Editing a minibinder against the ribosomal silencing factor RsfS

The target, bacterial RsfS: MQTLTKLTSSKALMEFIEHFLDSKKAKDIVSINLEGKSAMADYLVIATGTSQRQVASMAELLREELKKKGIRNIHIEGLPQGDWVLVDAGDVIIHLFRHEIRSYYNLEKMWGMEHLEKNPKATRF

The starting design, an 85-residue helical minibinder: MSLEEALSILVDGGAFMDDEEFRDTAYAVIDSIFEERGYSEEERIKLQPARLMLVKKWRAKAKNGELTPEAMIEDFDKMIKKALQ

Predicted starting complex, target first:
């Protein structure tokens, strides 16, 4: 059997990521449903860490946990600095920000407004 | 490499690249646009979170035979507008 413990849907993956980040004390965790955009991801998860070290640590540990769940081609940007870290897990893209940086990038407005207009009920999942 | 050459690499060859090769090449193209247009280091840092979205959009167009230099620049310009507000 080539499958380890695995997640059965992109929503399940997103929920696992939310719970993982919460368990690591990430703040202001926001998930945005992007389903309907085949070229992107199904979900965007955005969260805040209190320090560069926490952001970097959460990203590295998340990569390890996702590998255990059978996700192999994980791409990460922003290490080791930890001001902003992107984790591309395929169906879910995760952005982790140090608190001081998050408003500077305004990602929720850019991604959420565009997709909320096309799927106003996206957050029910 | 010039911006025109960089754009042509993806337009002509992008459909034959794997995901990693396409992403790395597309990042180089994005850097060439930044250099050609004279974007500051601070502006480039601000745009880093949006790069993967742009790459995925270009990837989809390349697979559909719809990638052109003009479409790439249009997609880039839309991303810039959102990110720099």
């Amino acid at each position: 059997m080539q499958t380890l413990t695995k997640l059965t849907s992109s929503k399940a993956l997103m929920e696992f990521i939310e719970h993982f980040l919460d368990s690591k004390k990430a703040k202001d965790i926001v998930s945005i449903n992007l389903e309907g955009k085949s070229a992107m991801a199904d979900y965007l998860v955005i969260a805040t860490g209190t320090s560069q070290r926490q952001v970097a640590s959460m990203a590295e540990l998340l990569r390890e946990e996702l590998k255990k769940k059978g996700i192999r081609n994980i791409h990460i940007e922003g290490l080791p600095q930890g001001d902003w870290v992107l984790v591309d897990a395929g169906d879910v893209i995760i952005h982790l920000f140090r608190h001081e940086i998050r408003s500077y990038y305004n990602l929720e407005k850019m991604w959420g407004m565009e997709h909320l207009e096309k799927n106003p009920k996206a957050t029910r999942f | 490499m010039s911006l025109e050459e960089a754009l042509s690499i993806l337009v002509d060859g992008g459909a034959f690249m794997d995901d990693e090769e396409f992403r790395d090449t597309a990042y180089a193209v994005i850097d060439s646009i930044f250099e050609e247009r004279g974007y500051s280091e601070e502006e480039r840092i601000k745009l880093q979170p949006a790069r993967l979205m742009l790459v995925k959009k270009w990837r989809a167009k390349a697979k559909n035979g719809e990638l052109t230099p003009e479409a790439m620049i249009e997609d880039f310009d839309k991303m810039i507008k959102k990110a720099l507000q």

The site on RsfS combined a strand surface, carrying His75, Glu77, Trp84, Leu86, Asp88 and Ile93, with nearby Met40, Tyr104, Tyr105, Met110 and Trp111. The binder laid its third helix across it, flanked by its second and fourth. All structures and binding changes here are a computer model's predictions, not experimental observations. Edited positions always belong to the binder.

Trial 1 changed glutamate 42 to alanine and proline 49 to lysine. Glu42 had grazed the target's Tyr104, while Pro49 rested on its Trp84, Tyr105 and Leu107. The pair was predicted to weaken binding, so the starting design remained the running best. No reliable pose emerged, but a charged lysine may have suited those nonpolar neighbours poorly.

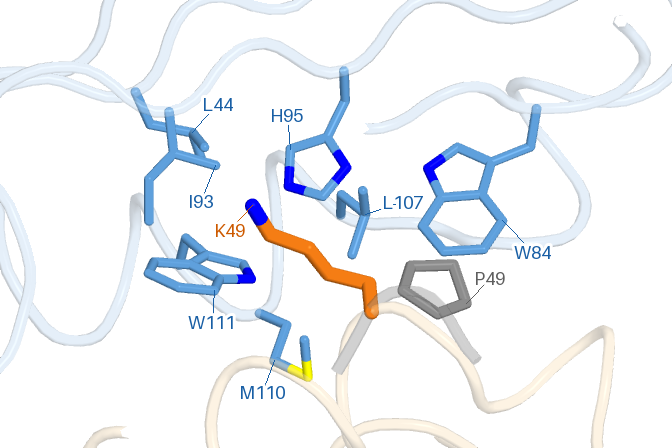
Proline 49 to lysine, overlaid on the earlier pose near target Trp84, Leu107 and Met110, with the old side chain gray, the new one orange and target residues blue. Only one of the repeated predictions is pictured each time, with dashes for its possible hydrogen bonds; a bond that most other predictions lack is treated as absent in the text.

Trial 2 changed glutamine 48 to arginine and methionine 53 to phenylalanine. Gln48 had lain against the target's Trp84, and Met53 against its Met40 and Trp111. This variant was expected to be a stronger binder and became the running best. Both positions kept their partners. Arginine can stack on a tryptophan ring, and phenylalanine offers a broad nonpolar face, so either could have helped.

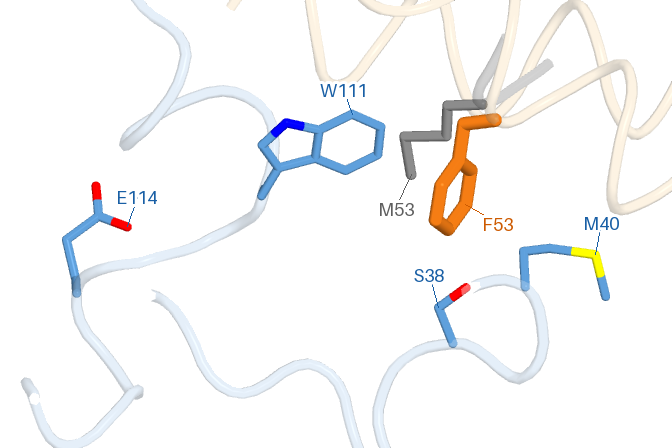
Methionine 53 to phenylalanine, beside target Met40 and Trp111.

Trial 3 changed arginine 51 to leucine, phenylalanine 53 to serine and lysine 82 to arginine. Arg51 had formed a salt bridge with the target's Glu77, Phe53 had met its Met40 and Trp111, and Lys82 its Met110. The edits were predicted to weaken binding greatly and were dropped. The pose was uncertain, though giving up both a charge pair and a large hydrophobic group offers a plausible explanation.

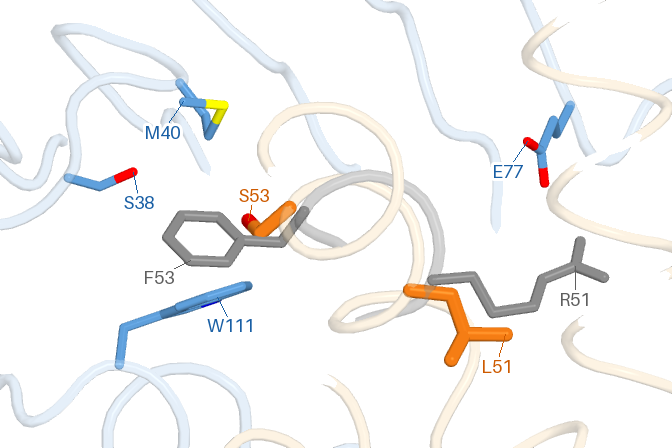
Phenylalanine 53 to serine and arginine 51 to leucine, overlaid on the earlier pose near target Met40, Glu77 and Trp111.

Trial 4 changed isoleucine 45 to serine and alanine 83 to glycine. Ile45 had brushed the target's Tyr105, and Ala83 sat against its Met110. Predicted binding was essentially unchanged, and the running best stayed. Ser45 grazed both Tyr104 and Tyr105, and Gly83 hardly reached Met110. New packing, from binder Ala50 onto Met110 and Phe53 onto target Leu44 and Ile93, may have compensated.

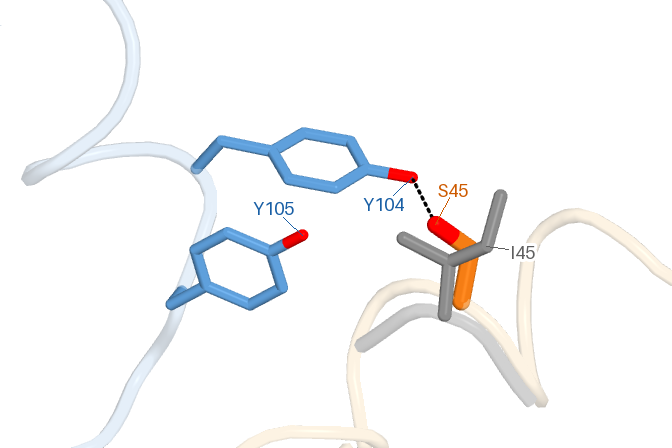
Isoleucine 45 to serine, beside target Tyr104 and Tyr105.

Trial 5 changed arginine 48 to methionine and lysine 57 to arginine. Arg48 had leaned on the target's Trp84, whereas Lys57 had no steady partner. The result was expected to be a much weaker binder and was set aside. Without a dependable pose the reason is tentative, but methionine lacks the flat, charged group that arginine can lay against an aromatic ring.

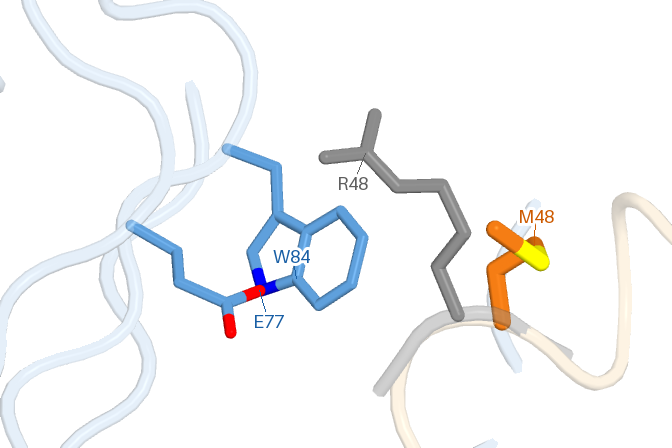
Arginine 48 to methionine, near target Glu77 and Trp84.

Trial 6 changed leucine 52 to tyrosine, lysine 56 to serine and alanine 83 to glutamine. Leu52 had nestled against the target's Leu86, Asp88 and Ile93. Lys56 had touched its Met40 and Ile93 and paired with Asp88, and Ala83 had met Met110. The combination was predicted to weaken binding and was not kept. The binder shifted: Tyr52 hydrogen-bonded to Asp88, Ser56 to target Ser38, Gln83 made only glancing contacts, and Phe53 traded Met40 for Met110. The new hydrogen bonds perhaps could not repay the lost salt bridge and disturbed packing.

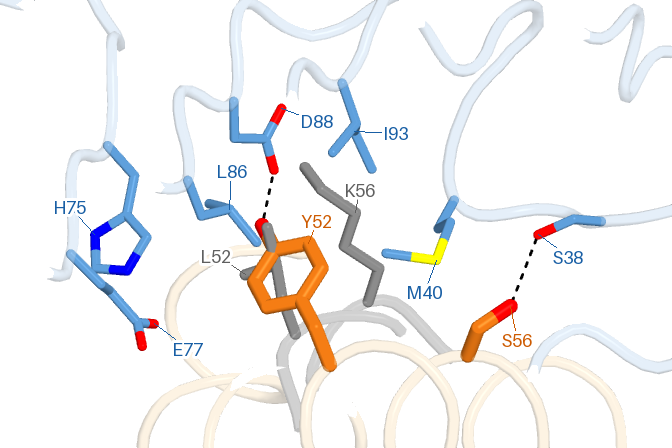
Leucine 52 to tyrosine and lysine 56 to serine, among target Ser38, Met40, Leu86, Asp88 and Ile93.

Trial 7 changed tyrosine 27 to phenylalanine and phenylalanine 53 to isoleucine. Tyr27 had touched and hydrogen-bonded to the target's Glu77, while Phe53 covered its Met40 and Trp111. This design was expected to be a weaker binder and was discarded. It could not be placed with confidence. Phenylalanine lacks tyrosine's hydroxyl, and branched isoleucine has less reach than a ring, so either edit might be responsible.

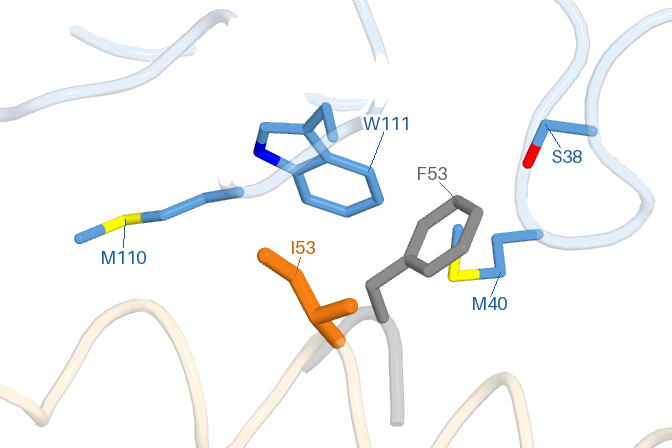
Phenylalanine 53 to isoleucine, near target Met40, Met110 and Trp111.

Trial 8 changed tyrosine 27 to arginine, glutamate 42 to tyrosine and lysine 46 to glycine. Tyr27 had bonded to the target's Glu77, and the other two had skimmed its Tyr104, with Lys46 also reaching Tyr105. Together they were predicted to weaken binding sharply, leaving the running best in place. No trustworthy pose showed why, although glycine can destabilize a helix, here the main binding one.

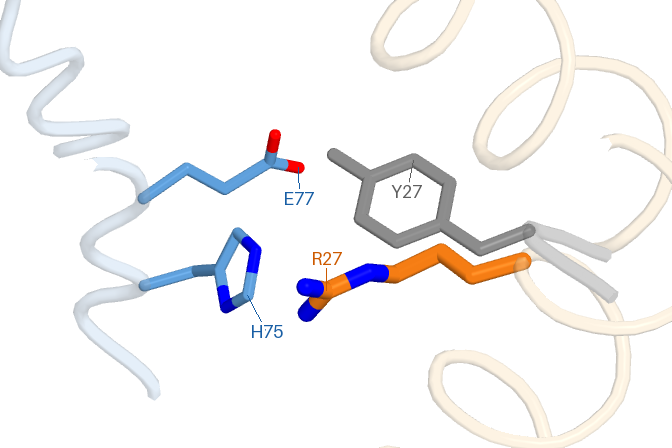
Tyrosine 27 to arginine, near target His75 and Glu77.

Trial 9 changed isoleucine 45 to alanine and arginine 48 to methionine. Ile45 had lightly touched the target's Tyr105, and Arg48 had rested on its Trp84. A weaker binder was expected, and neither edit was retained. The pose was again unresolved. Met48 had now appeared in two weakened designs, while a small residue at 45 had been tolerated in trial 4, so suspicion fell on losing the arginine.

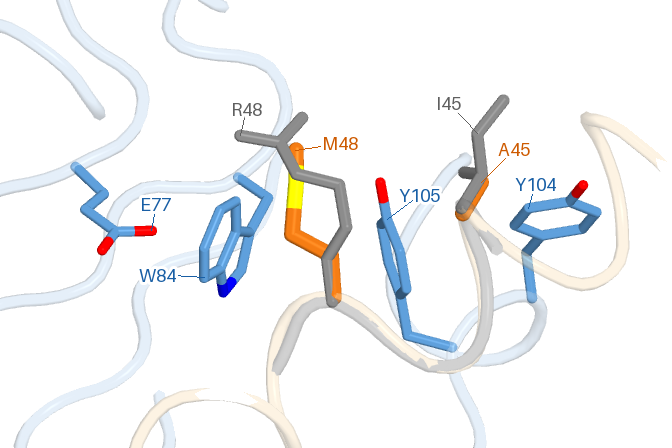
Arginine 48 to methionine and isoleucine 45 to alanine, near target Glu77, Trp84, Tyr104 and Tyr105.

Trial 10 changed arginine 23 to serine, proline 49 to leucine and arginine 51 to lysine. Arg23 had hydrogen-bonded to the target's His75, Pro49 had contacted its Trp84, Tyr105 and Leu107, and Arg51 had paired with Glu77. The variant was expected to be a much stronger binder and became the running best. In a shifted pose, Leu49 met Met110, Lys51 kept the Glu77 bridge, and Ser23 had no steady partner. Binder Tyr27 moved from Glu77 to His75, and binder Glu20 gained a salt bridge to target Arg72, although binder Asp31 came close to the like-charged Glu77. Leucine plausibly offered better nonpolar packing and a more regular helix than proline, but no edit was tested alone.

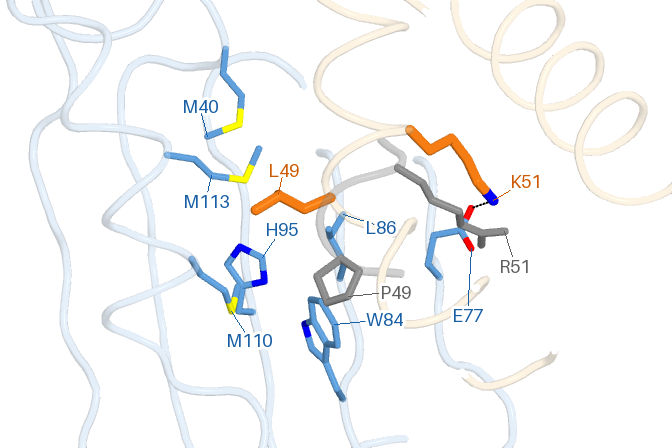
Proline 49 to leucine and arginine 51 to lysine, among target Glu77, Trp84, Leu86, His95 and Met110.

Trial 11 changed serine 23 to aspartate and lysine 57 to glutamate. Neither old residue had a steady target contact. The edits were predicted to strengthen binding, and both were carried into a new running best. Asp23 hydrogen-bonded to the target's Asn73 and Glu57 grazed its Met40, while binder Lys56 lost a hydrogen bond to the backbone of target Gly90. The new bond or the altered surface charge could have contributed.

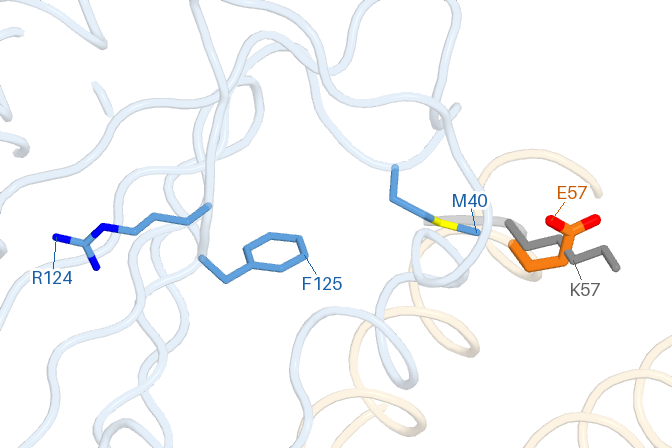
Lysine 57 to glutamate, near target Met40, Arg124 and Phe125.

Trial 12 changed phenylalanine 53 to glutamine and arginine 59 to tyrosine. Phe53 had spanned the target's Met40, Met110 and Trp111, while Arg59 just reached its Asn73. This was predicted to weaken binding severely and was not adopted. Gln53 kept only Met40, Tyr59 found no lasting partner, and binder Arg48 came away from target Trp84 and Leu86. As with serine earlier, a polar residue at 53 probably served this hydrophobic patch badly.

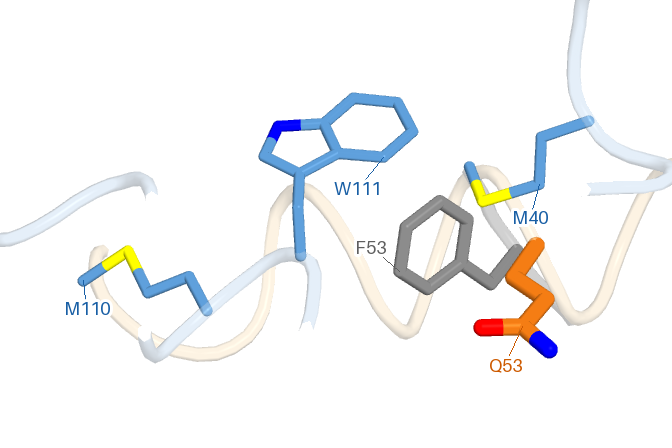
Phenylalanine 53 to glutamine, beside target Met40, Met110 and Trp111.

Trial 13 changed valine 11 to alanine, threonine 25 to isoleucine and glutamate 57 to lysine. Only Glu57 had touched the target, lightly, at Met40. The variant was expected to be a far weaker binder and was dropped. None of the new residues made steady contact, and binder Arg48 left target Trp84. The contacts explain little here, and the charge reversal or changes within the binder's fold may have mattered.

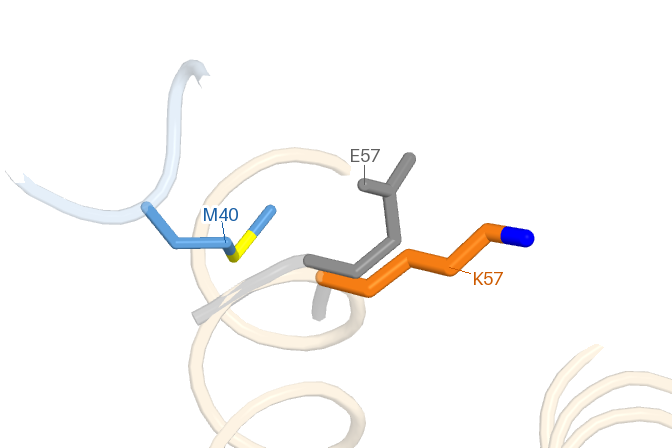
Glutamate 57 to lysine, near target Met40.

Trial 14 changed aspartate 23 to serine and arginine 44 to isoleucine. Asp23 had hydrogen-bonded to the target's Asn73, and Arg44 had no regular partner. Binding was predicted to stay about level, so the running best stood. Ser23 merely brushed Asn73, and Ile44 made no steady contact. The hydrogen bond therefore seemed dispensable, pointing tentatively to Glu57 as the useful edit in trial 11.

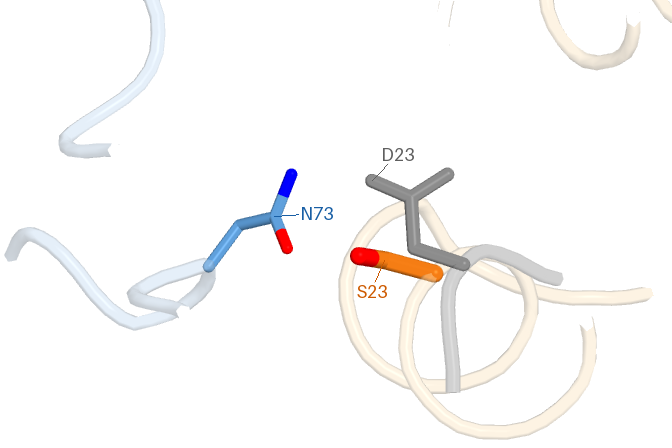
Aspartate 23 to serine, beside target Asn73.

Trial 15 changed tyrosine 27 to phenylalanine and leucine 49 to asparagine. Tyr27 had lain on the target's His75, and Leu49 now sat among its Leu86, His95, Met110 and Trp111. A much weaker binder was expected, and the edits were abandoned. Phe27 still met His75. Asn49 gained a hydrogen bond to Trp111 but lost Leu86 and His95, suggesting that a polar amide could not replace leucine's packing.

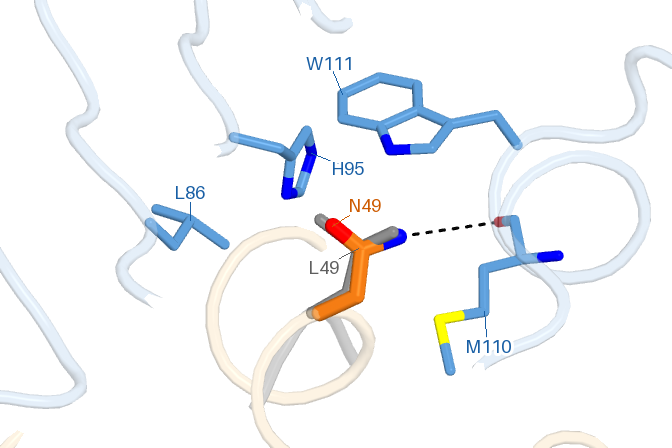
Leucine 49 to asparagine, among target Leu86, His95, Met110 and Trp111.

Trial 16 changed lysine 51 to arginine and lysine 82 to glycine. Lys51 had paired with the target's Glu77, while Lys82 skimmed its Lys109 and Gly112. The pair was predicted to weaken binding greatly and was not kept. Arg51 preserved the bridge and binder Arg48 also paired with Glu77, but Leu49 lost target Leu86 and Gly82 had no steady contact. Bulkier arginine may have disturbed the packing, or glycine may have loosened the fourth helix.

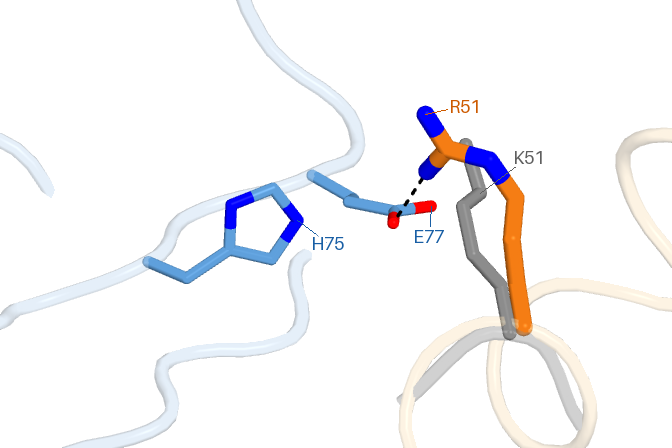
Lysine 51 to arginine, near target His75 and Glu77.

Trial 17 changed tyrosine 27 to tryptophan and leucine 52 to phenylalanine. Tyr27 had contacted the target's His75, and Leu52 its Leu86, Asp88 and Ile93. This design was expected to be a far weaker binder and was set aside. Trp27 added contact with Glu77, but Phe52 lost Ile93, and binder Asp23 and Arg48 let go of Asn73 and Trp84 respectively. The larger rings may have fitted poorly against the strands, echoing tyrosine at 52 in trial 6.

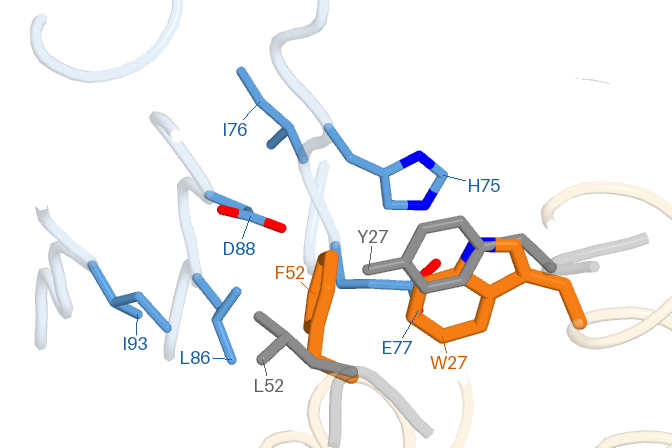
Leucine 52 to phenylalanine and tyrosine 27 to tryptophan, beside target His75, Glu77, Leu86, Asp88 and Ile93.

The overall best came from trial 11: MSLEEALSILVDGGAFMDDEEFDDTAYAVIDSIFEERGYSEEERIKLRLAKLFLVKEWRAKAKNGELTPEAMIEDFDKMIKKALQ

It carried Asp23, Arg48, Leu49, Lys51, Phe53 and Glu57, had a confidently modelled interface, and was expected to be a much stronger binder than the start.

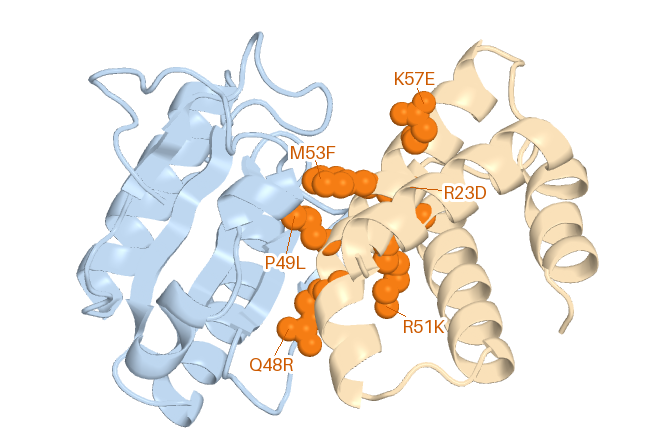
The final complex, with the target pale blue, the binder pale orange and side chains that differ from the start as orange spheres.

The predictions favor a hydrophobic centre on the binder's third helix: Leu49 against target Leu86, His95, Met110 and Trp111, Leu52 against Leu86 and Ile93, and Phe53 against Met40, Met110 and Trp111. Around it they favor long, positive side chains, with Arg48 on target Trp84, Lys51 pairing with Glu77 and Lys56 with Asp88. On the second helix, Tyr27 rested on target His75 and Glu20 paired with Arg72. Glutamate seemed preferable to lysine at 57, while 23 and 45 tolerated serine.

The predictions argue against polar residues at 49 or 53, aromatic rings at 52, methionine at 48, replacing Tyr27, and glycine at 46 or 82. Because every trial combined edits, these preferences remain inferences, but they suggest preserving the nonpolar fit before adding polar contacts.